# Nanobody mutations at the surface of an HD domain protein

The target was an HD domain-containing protein from Actinomycetes, possibly a single domain of it. Its site comprised several helices and adjoining loops, where charged side chains mixed with tyrosines and prolines. The binder was a 125-residue nanobody. All structures, and all gains, losses and neutral effects, were computed rather than measured.

Target sequence: MVVTDAARARAIAEERLADLPHRWAHVCGVAATAERLVVGLGAMDADAVVAAAWLHDVGYAPSVRSTGFHPVDGAVFVRDEGFPAVVVSLVAYHTGAVFEARERGLLDALAEFTAPPSLLLDVLTCADLTTGPQGSPVRAEDRVTEILSRYPDGDPVHRAIERAAPSLLAAAARVSASAG

Starting nanobody: EVQLVESGGGLVQPGGSLTLSCAASGFTFSGYGMAWYRQAPGKKRELVAGIYGDGRTIYMDSVKGRFTISRDNAKNSVYLQMNSLRAEDTAVYYCATNLEGDGISENPDNPDLLWGQGTLVTVSS

The two are predicted to dock like this:
Amino acid sequence: MVVTDAARARAIAEERLADLPHRWAHVCGVAATAERLVVGLGAMDADAVVAAAWLHDVGYAPSVRSTGFHPVDGAVFVRDEGFPAVVVSLVAYHTGAVFEARERGLLDALAEFTAPPSLLLDVLTCADLTTGPQGSPVRAEDRVTEILSRYPDGDPVHRAIERAAPSLLAAAARVSASAG
Amino acid sequence: EVQLVESGGGLVQPGGSLTLSCAASGFTFSGYGMAWYRQAPGKKRELVAGIYGDGRTIYMDSVKGRFTISRDNAKNSVYLQMNSLRAEDTAVYYCATNLEGDGISENPDNPDLLWGQGTLVTVSS
Repeated sequence: MVVTDAARARAIAEERLADLPHRWAHVCGVAATAERLVVGLGAMDADAVVAAAWLHDVGYAPSVRSTGFHPVDGAVFVRDEGFPAVVVSLVAYHTGAVFEARERGLLDALAEFTAPPSLLLDVLTCADLTTGPQGSPVRAEDRVTEILSRYPDGDPVHRAIERAAPSLLAAAARVSASAG
Repeated sequence: EVQLVESGGGLVQPGGSLTLSCAASGFTFSGYGMAWYRQAPGKKRELVAGIYGDGRTIYMDSVKGRFTISRDNAKNSVYLQMNSLRAEDTAVYYCATNLEGDGISENPDNPDLLWGQGTLVTVSS
């Protein structure tokens, strides 16, 4: 019996995020949305995107957290767990990570990982951006507003999301148009 | 068990100073942002000052220049030095962190926030 990368990713994410129930609920929602959005992709690409959806926030887990920049912390962990390079790249670059890395002065750390295929990153971005903090479906625009409301104006996440929002919303729109 | 224990509150005259302390335990303190919030009688809890794991700080406008947040990672402690106190600074002051994110939230209703029990600061003649 062959275990998919998505199935293995789910088990690892469930274990590592067990003590972060709100983060786990969000991740479950992102994975469910990703499964719907990958219909029409090749089997290997679909498996990679769903695996990355399960793992994208694993860097928040206390057992994984290192630099405090969860895309990089997660990507290091996912690589060490032996996932394919494309899954590692998707975790590293998810949801505008480049913009946040710039604000944090961590572009060099992010650059240690190869950028993922843009189509796959768009799908993951759409899944993440249309999933609320508790895992429920939301409009991408409302999600951006919600994220901005959580962080003070001087916060690097706030500045990053302000700068990334046009790109993130465009990615979500591209994916929604293709699905339709 | 995550614990945040505030201390240092008390009665002080206008123009006076106080230093608040928050002792943290049960998590890797240096990896998380820490914040002070306050709740004045009859008002909503509001962010006062925050300090990130890398030492960067943020302040609400009304306390800039009067309050200083700092941290000592060796002692797992965060501090709020309050100078030039005014009557409107009277409030219960709370230490907070967010283990599911970056540790500082503008929205005190964020359910991910972990709170201490608070310490009362009264500024009165």

Residues were numbered sequentially along each chain, not by an antibody scheme. Each step made one mutation in the template, the best design up to that point.

## 1. Binder position 100

Leucine was put in place of Glu100, a CDR3 residue that lay against target Leu20 and His22 and hydrogen-bonded to the backbone of His22 and Arg23. Predicted binding was weaker, and the template was kept. The variant could not be placed reliably on the target. Leucine's side chain cannot accept hydrogen bonds, so an anchor was probably lost.

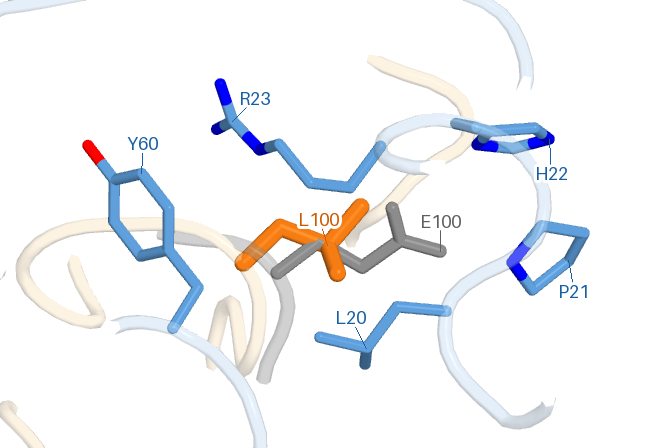
Leucine (orange) in place of Glu100 (gray), overlaid on the earlier pose, with target Leu20, His22 and Arg23 (blue). Dashes in these pictures mark polar contacts in a single prediction; the discussion ignores those that don't recur across predictions.

## 2. Binder position 105

This step tested isoleucine in place of CDR3 Ser105, which hydrogen-bonded to the backbone of target Arg150. The calculation strongly favored the variant, which became the template. Ile105 rested against Arg150, and the backbone of binder Ile104 gained a hydrogen bond to target Asp155. Binder Asp102 exchanged its salt bridge with target Arg104 for contacts with Tyr60 and His70. The branched, nonpolar side chain may have settled the whole loop.

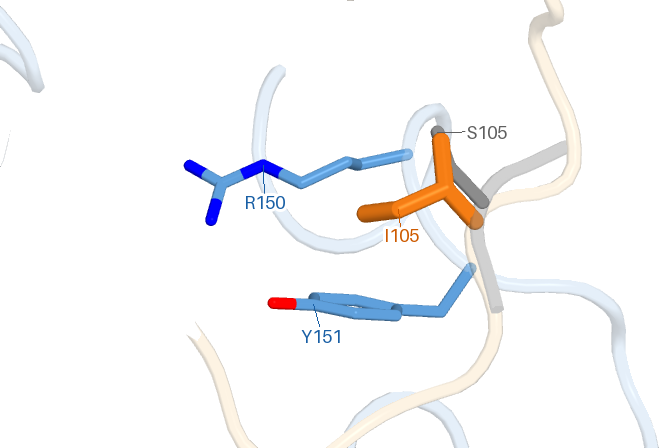
Isoleucine in place of Ser105, with target Arg150 and Tyr151.

## 3. Binder position 101

Tryptophan went in place of CDR3 Gly101, whose backbone hydrogen-bonded to target Arg65. Predicted binding was greatly reduced, so glycine stayed. No dependable bound arrangement emerged. The loop may have lacked room for the large ring, or needed glycine's backbone freedom.

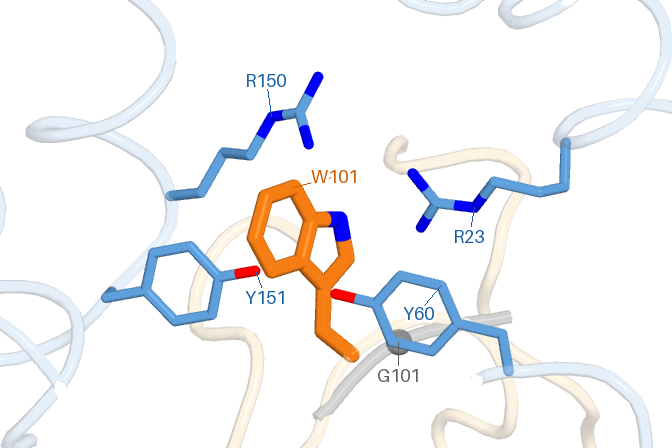
Tryptophan in place of Gly101, with target Arg23, Tyr60, Arg150 and Tyr151.

## 4. Binder position 105

Leucine was tried in place of Ile105, which contacted target Arg150. The mutation was predicted to impair binding and was dropped. Leu105 met target Pro152 and Asp155 instead, while binder Asp102 lost a salt bridge to target Arg65 and binder Ile104 lost its bond to Asp155. Since the two side chains are isomers, isoleucine's branching next to the backbone probably mattered beyond hydrophobicity alone.

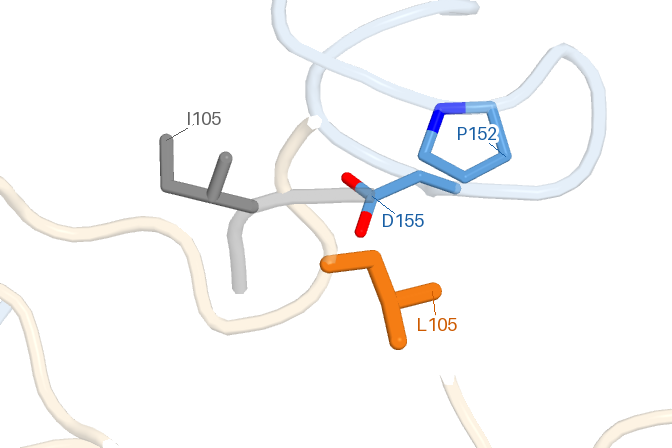
Leucine in place of Ile105, with target Pro152 and Asp155 and the earlier binder overlaid on the new pose.

## 5. Binder position 52

In CDR2, glycine was put in place of Tyr52, which hydrogen-bonded to target Asp155 and lay against it and Pro156. Predicted binding was essentially unchanged, and the template kept tyrosine. Gly52 made no lasting contact, but binder Ile104 and Ile105 reached target Pro156 and Pro152, respectively, perhaps compensating for the missing ring.

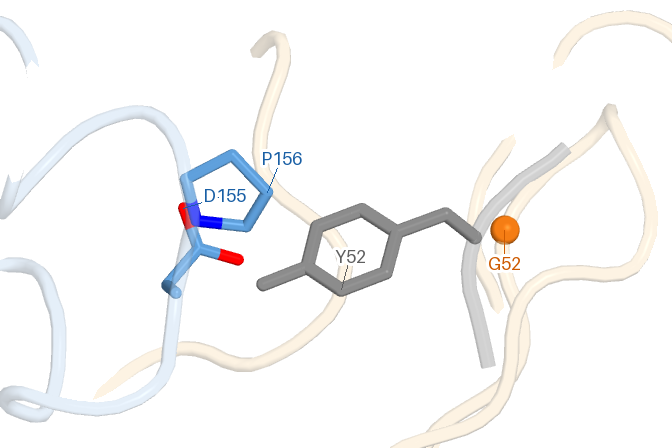
Glycine in place of Tyr52, with target Asp155 and Pro156.

## 6. Binder position 103

Tyrosine was introduced in place of CDR3 Gly103, which only grazed target Arg104, Tyr151 and Asp155. The calculation strongly disfavored it, and the template stood. The ring packed against target Tyr60 and Tyr151, while binder Asp102 lost its packing with Tyr60 and a hydrogen bond to His70. The added bulk apparently displaced a useful neighbor.

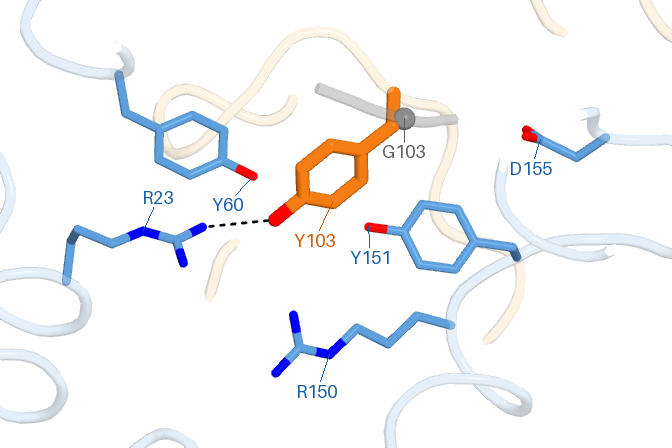
Tyrosine in place of Gly103, with target Tyr60, Tyr151 and Asp155.

## 7. Binder position 58

This step put leucine in place of Ile58, a CDR2 residue resting on target Pro152. Predicted binding was stronger, and the mutation was carried forward. Leu58 kept that contact and also reached target Gly154, although binder Ile105 no longer packed against target Arg150. Branching farther from the backbone may have fitted this target loop better.

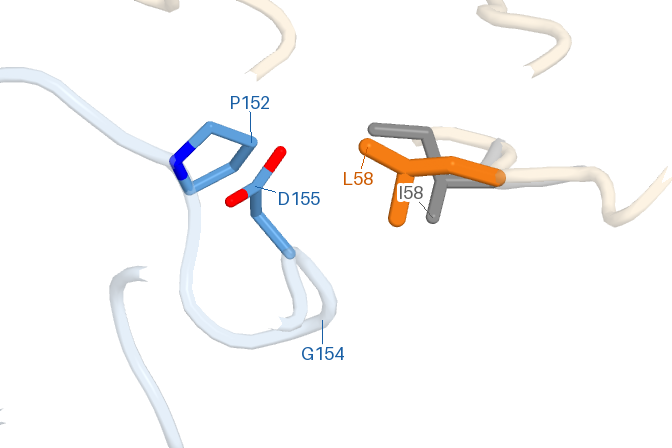
Leucine in place of Ile58, with target Pro152, Gly154 and Asp155.

## 8. Binder position 106

Leucine was tested in place of CDR3 Glu106, which touched target Pro152 and shared a backbone-to-backbone hydrogen bond with Arg150. The mutation was predicted to improve binding and joined the template. Leu106 preserved both interactions and added packing against target Tyr151. A medium-sized aliphatic side chain probably suited the tyrosine and proline rings better than a carboxylate did.

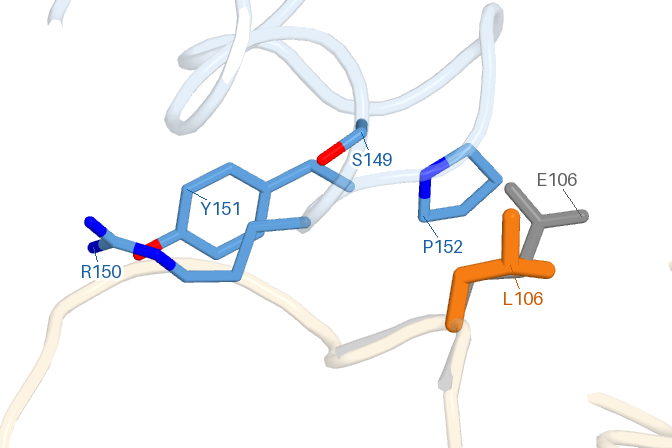
Leucine in place of Glu106, with target Arg150, Tyr151 and Pro152.

## 9. Binder position 104

Leucine went in place of CDR3 Ile104, whose backbone hydrogen-bonded to target Asp155. Predicted binding was reduced, and isoleucine was retained. Leu104 made the same bond, and binder Ile105 regained its contact with target Arg150. The contacts did not explain the decline.

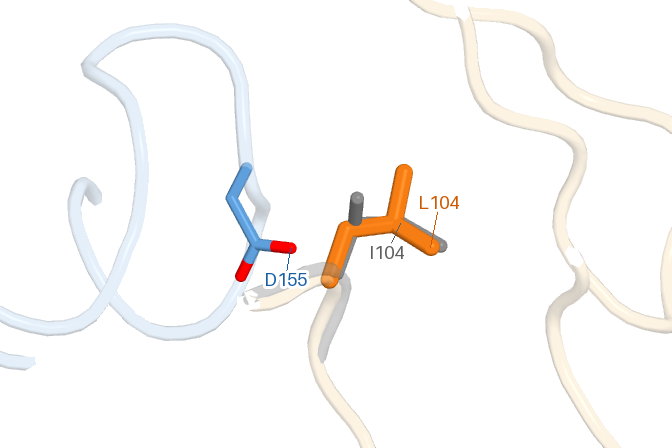
Leucine in place of Ile104, with target Asp155.

## 10. Binder position 100

Methionine was put in place of Glu100, which lay against target Leu20, His22 and Arg23 and hydrogen-bonded to the backbone of the last two. The calculation disfavored the mutation, leaving the template as it was. Met100 touched target Leu20 and Tyr60 in a shifted pose, and binder Gly31 and Tyr32 lost their contacts with target Arg65. As with leucine, nonpolar packing seemed unable to replace the carboxylate's hydrogen bonds.

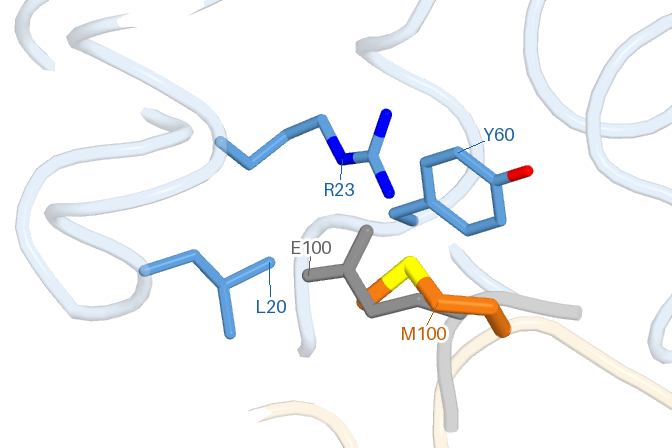
Methionine in place of Glu100, with target Leu20, Arg23 and Tyr60 and the earlier binder overlaid on the new pose.

## 11. Binder position 104

Glycine in place of Ile104 removed the side chain from a residue bonded through its backbone to target Asp155. Predicted binding was much weaker, and the variant was set aside. Gly104 lost that bond and merely brushed target Arg150 and Tyr151, while binder Leu58 came off target Pro152. Isoleucine may have been restraining the loop in a useful shape.

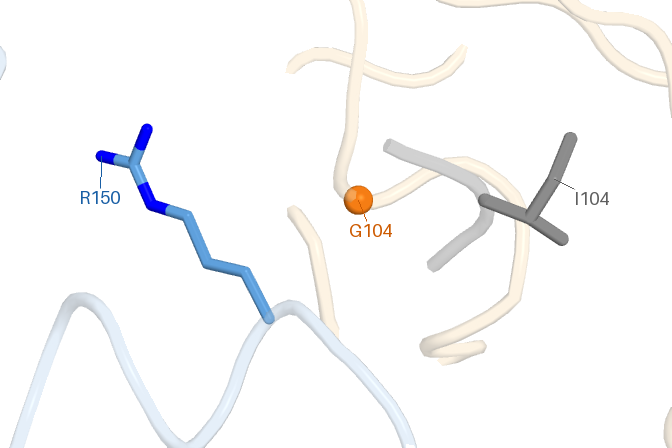
Glycine in place of Ile104, with target Arg150 and the earlier binder overlaid on the new pose.

## 12. Binder position 104

Valine in place of Ile104 shortened the same partner of target Asp155 by one carbon. The mutation was predicted to impair binding severely and was not kept. Val104 packed against target Tyr151 without the Asp155 bond. Binder Asp102 lost its salt bridge to target Arg65, and binder Leu106 its backbone bond to target Arg150. Taken together, the variants here suggested that both isoleucine's size and its branching mattered.

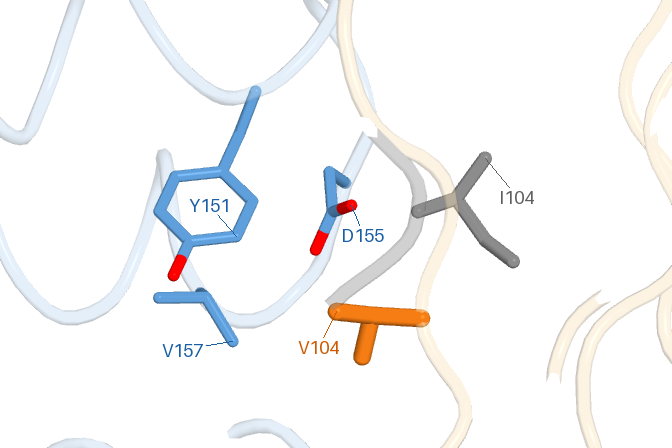
Valine in place of Ile104, with target Tyr151, Asp155 and Val157.

## 13. Binder position 106

Phenylalanine was tried in place of Leu106, which packed against target Tyr151 and Pro152 and paired with the backbone of Arg150. Predicted binding was sharply reduced, so leucine remained. Phe106 kept only the Tyr151 contact, and binder Glu100 and Asp102 lost interactions with target His22 and Arg65, respectively. The rigid ring was possibly too large to fit without moving CDR3.

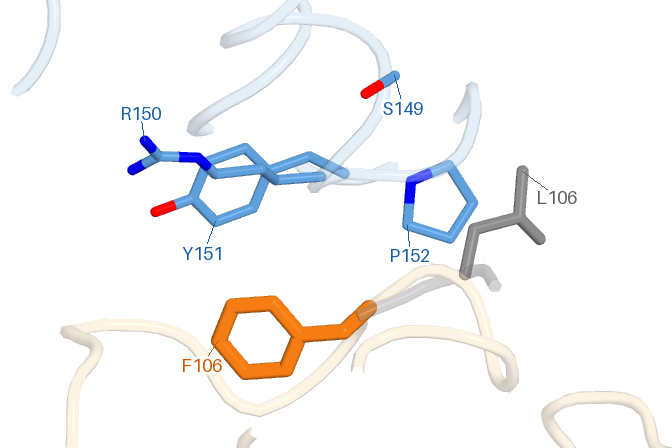
Phenylalanine in place of Leu106, with target Arg150, Tyr151 and Pro152.

## 14. Binder position 103

Methionine went in place of Gly103, which lightly touched target Arg104, Tyr151, Asp155 and Val157. It was heavily disfavored by the calculation and discarded. Met103 lay against target Tyr151, but binder Gly31 and Arg56 lost hydrogen bonds to target Arg65 and Glu103, respectively. Even a flexible side chain appeared to disturb the wider fit.

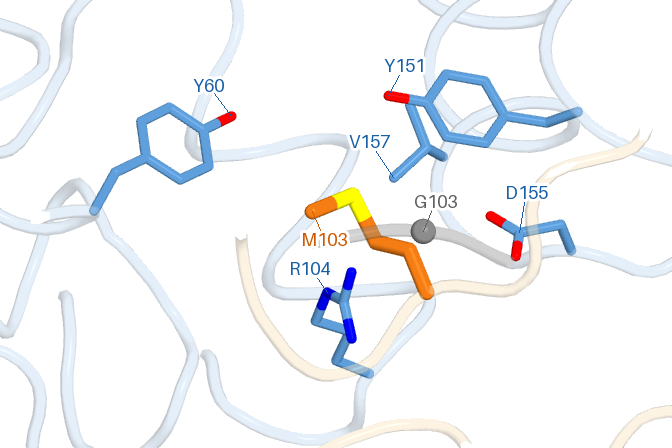
Methionine in place of Gly103, with target Arg104, Tyr151, Asp155 and Val157.

## 15. Binder position 103

Aspartate in place of Gly103 added a short, charged side chain where glycine had skimmed target Arg104, Tyr151, Asp155 and Val157. Predicted binding was far weaker, and glycine was kept. Asp103 contacted Tyr151, while binder Tyr52 and Asp102 lost packing with target Asp155 and Tyr60, respectively. Repulsion from Asp155 may have contributed, but limited space or a need for glycine's backbone angles better accounted for all the variants here.

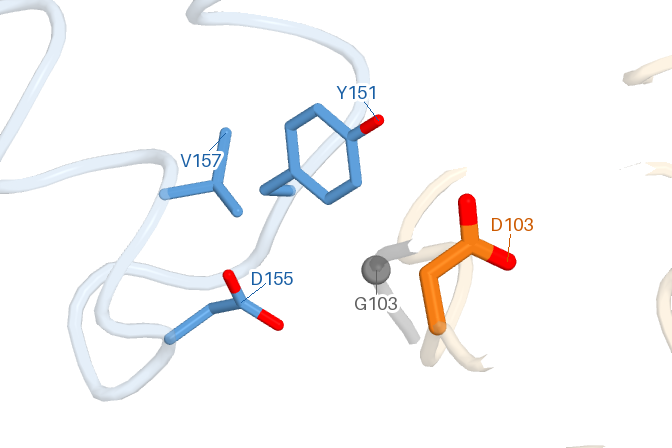
Aspartate in place of Gly103, with target Tyr151, Asp155 and Val157.

## The best design and the target's preferences

The best design was the template from step 8, with leucine in place of Ile58, isoleucine in place of Ser105 and leucine in place of Glu106. Its predicted binding was far stronger than that of the starting nanobody, and its interface was modelled with confidence.

Final sequence: EVQLVESGGGLVQPGGSLTLSCAASGFTFSGYGMAWYRQAPGKKRELVAGIYGDGRTLYMDSVKGRFTISRDNAKNSVYLQMNSLRAEDTAVYYCATNLEGDGIILNPDNPDLLWGQGTLVTVSS

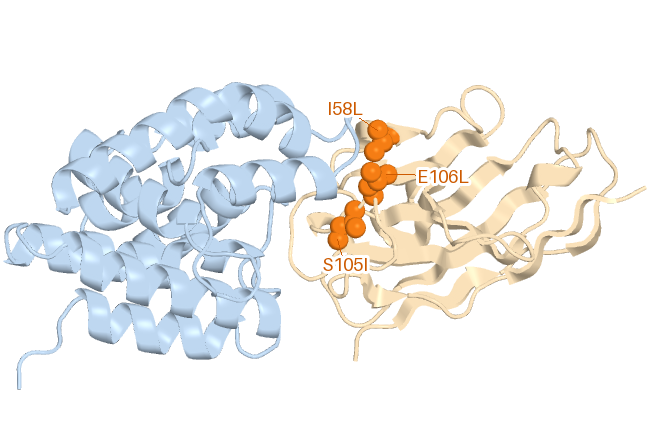
The final complex, with the target pale blue, the binder pale orange and the side chains that differ from the start as orange spheres.

In the models, CDR3 carried most of the interface. The predictions favored glutamate at binder position 100, bonding to the backbone of target His22 and Arg23, and glycine at 101 and 103. Between these glycines, Asp102 engaged target Tyr60, Arg65 and His70, although it was never itself varied.

Along the target stretch from Arg150 to Asp155, the predictions favored aliphatic side chains of particular shapes: isoleucine at binder positions 104 and 105, and leucine at 58 and 106. Binder Tyr52 appeared dispensable despite its contacts. The calculations argued against nonpolar replacements for binder Glu100, added side chains at 101 or 103, an aromatic ring at 106, and even close relatives of isoleucine at 104 or 105.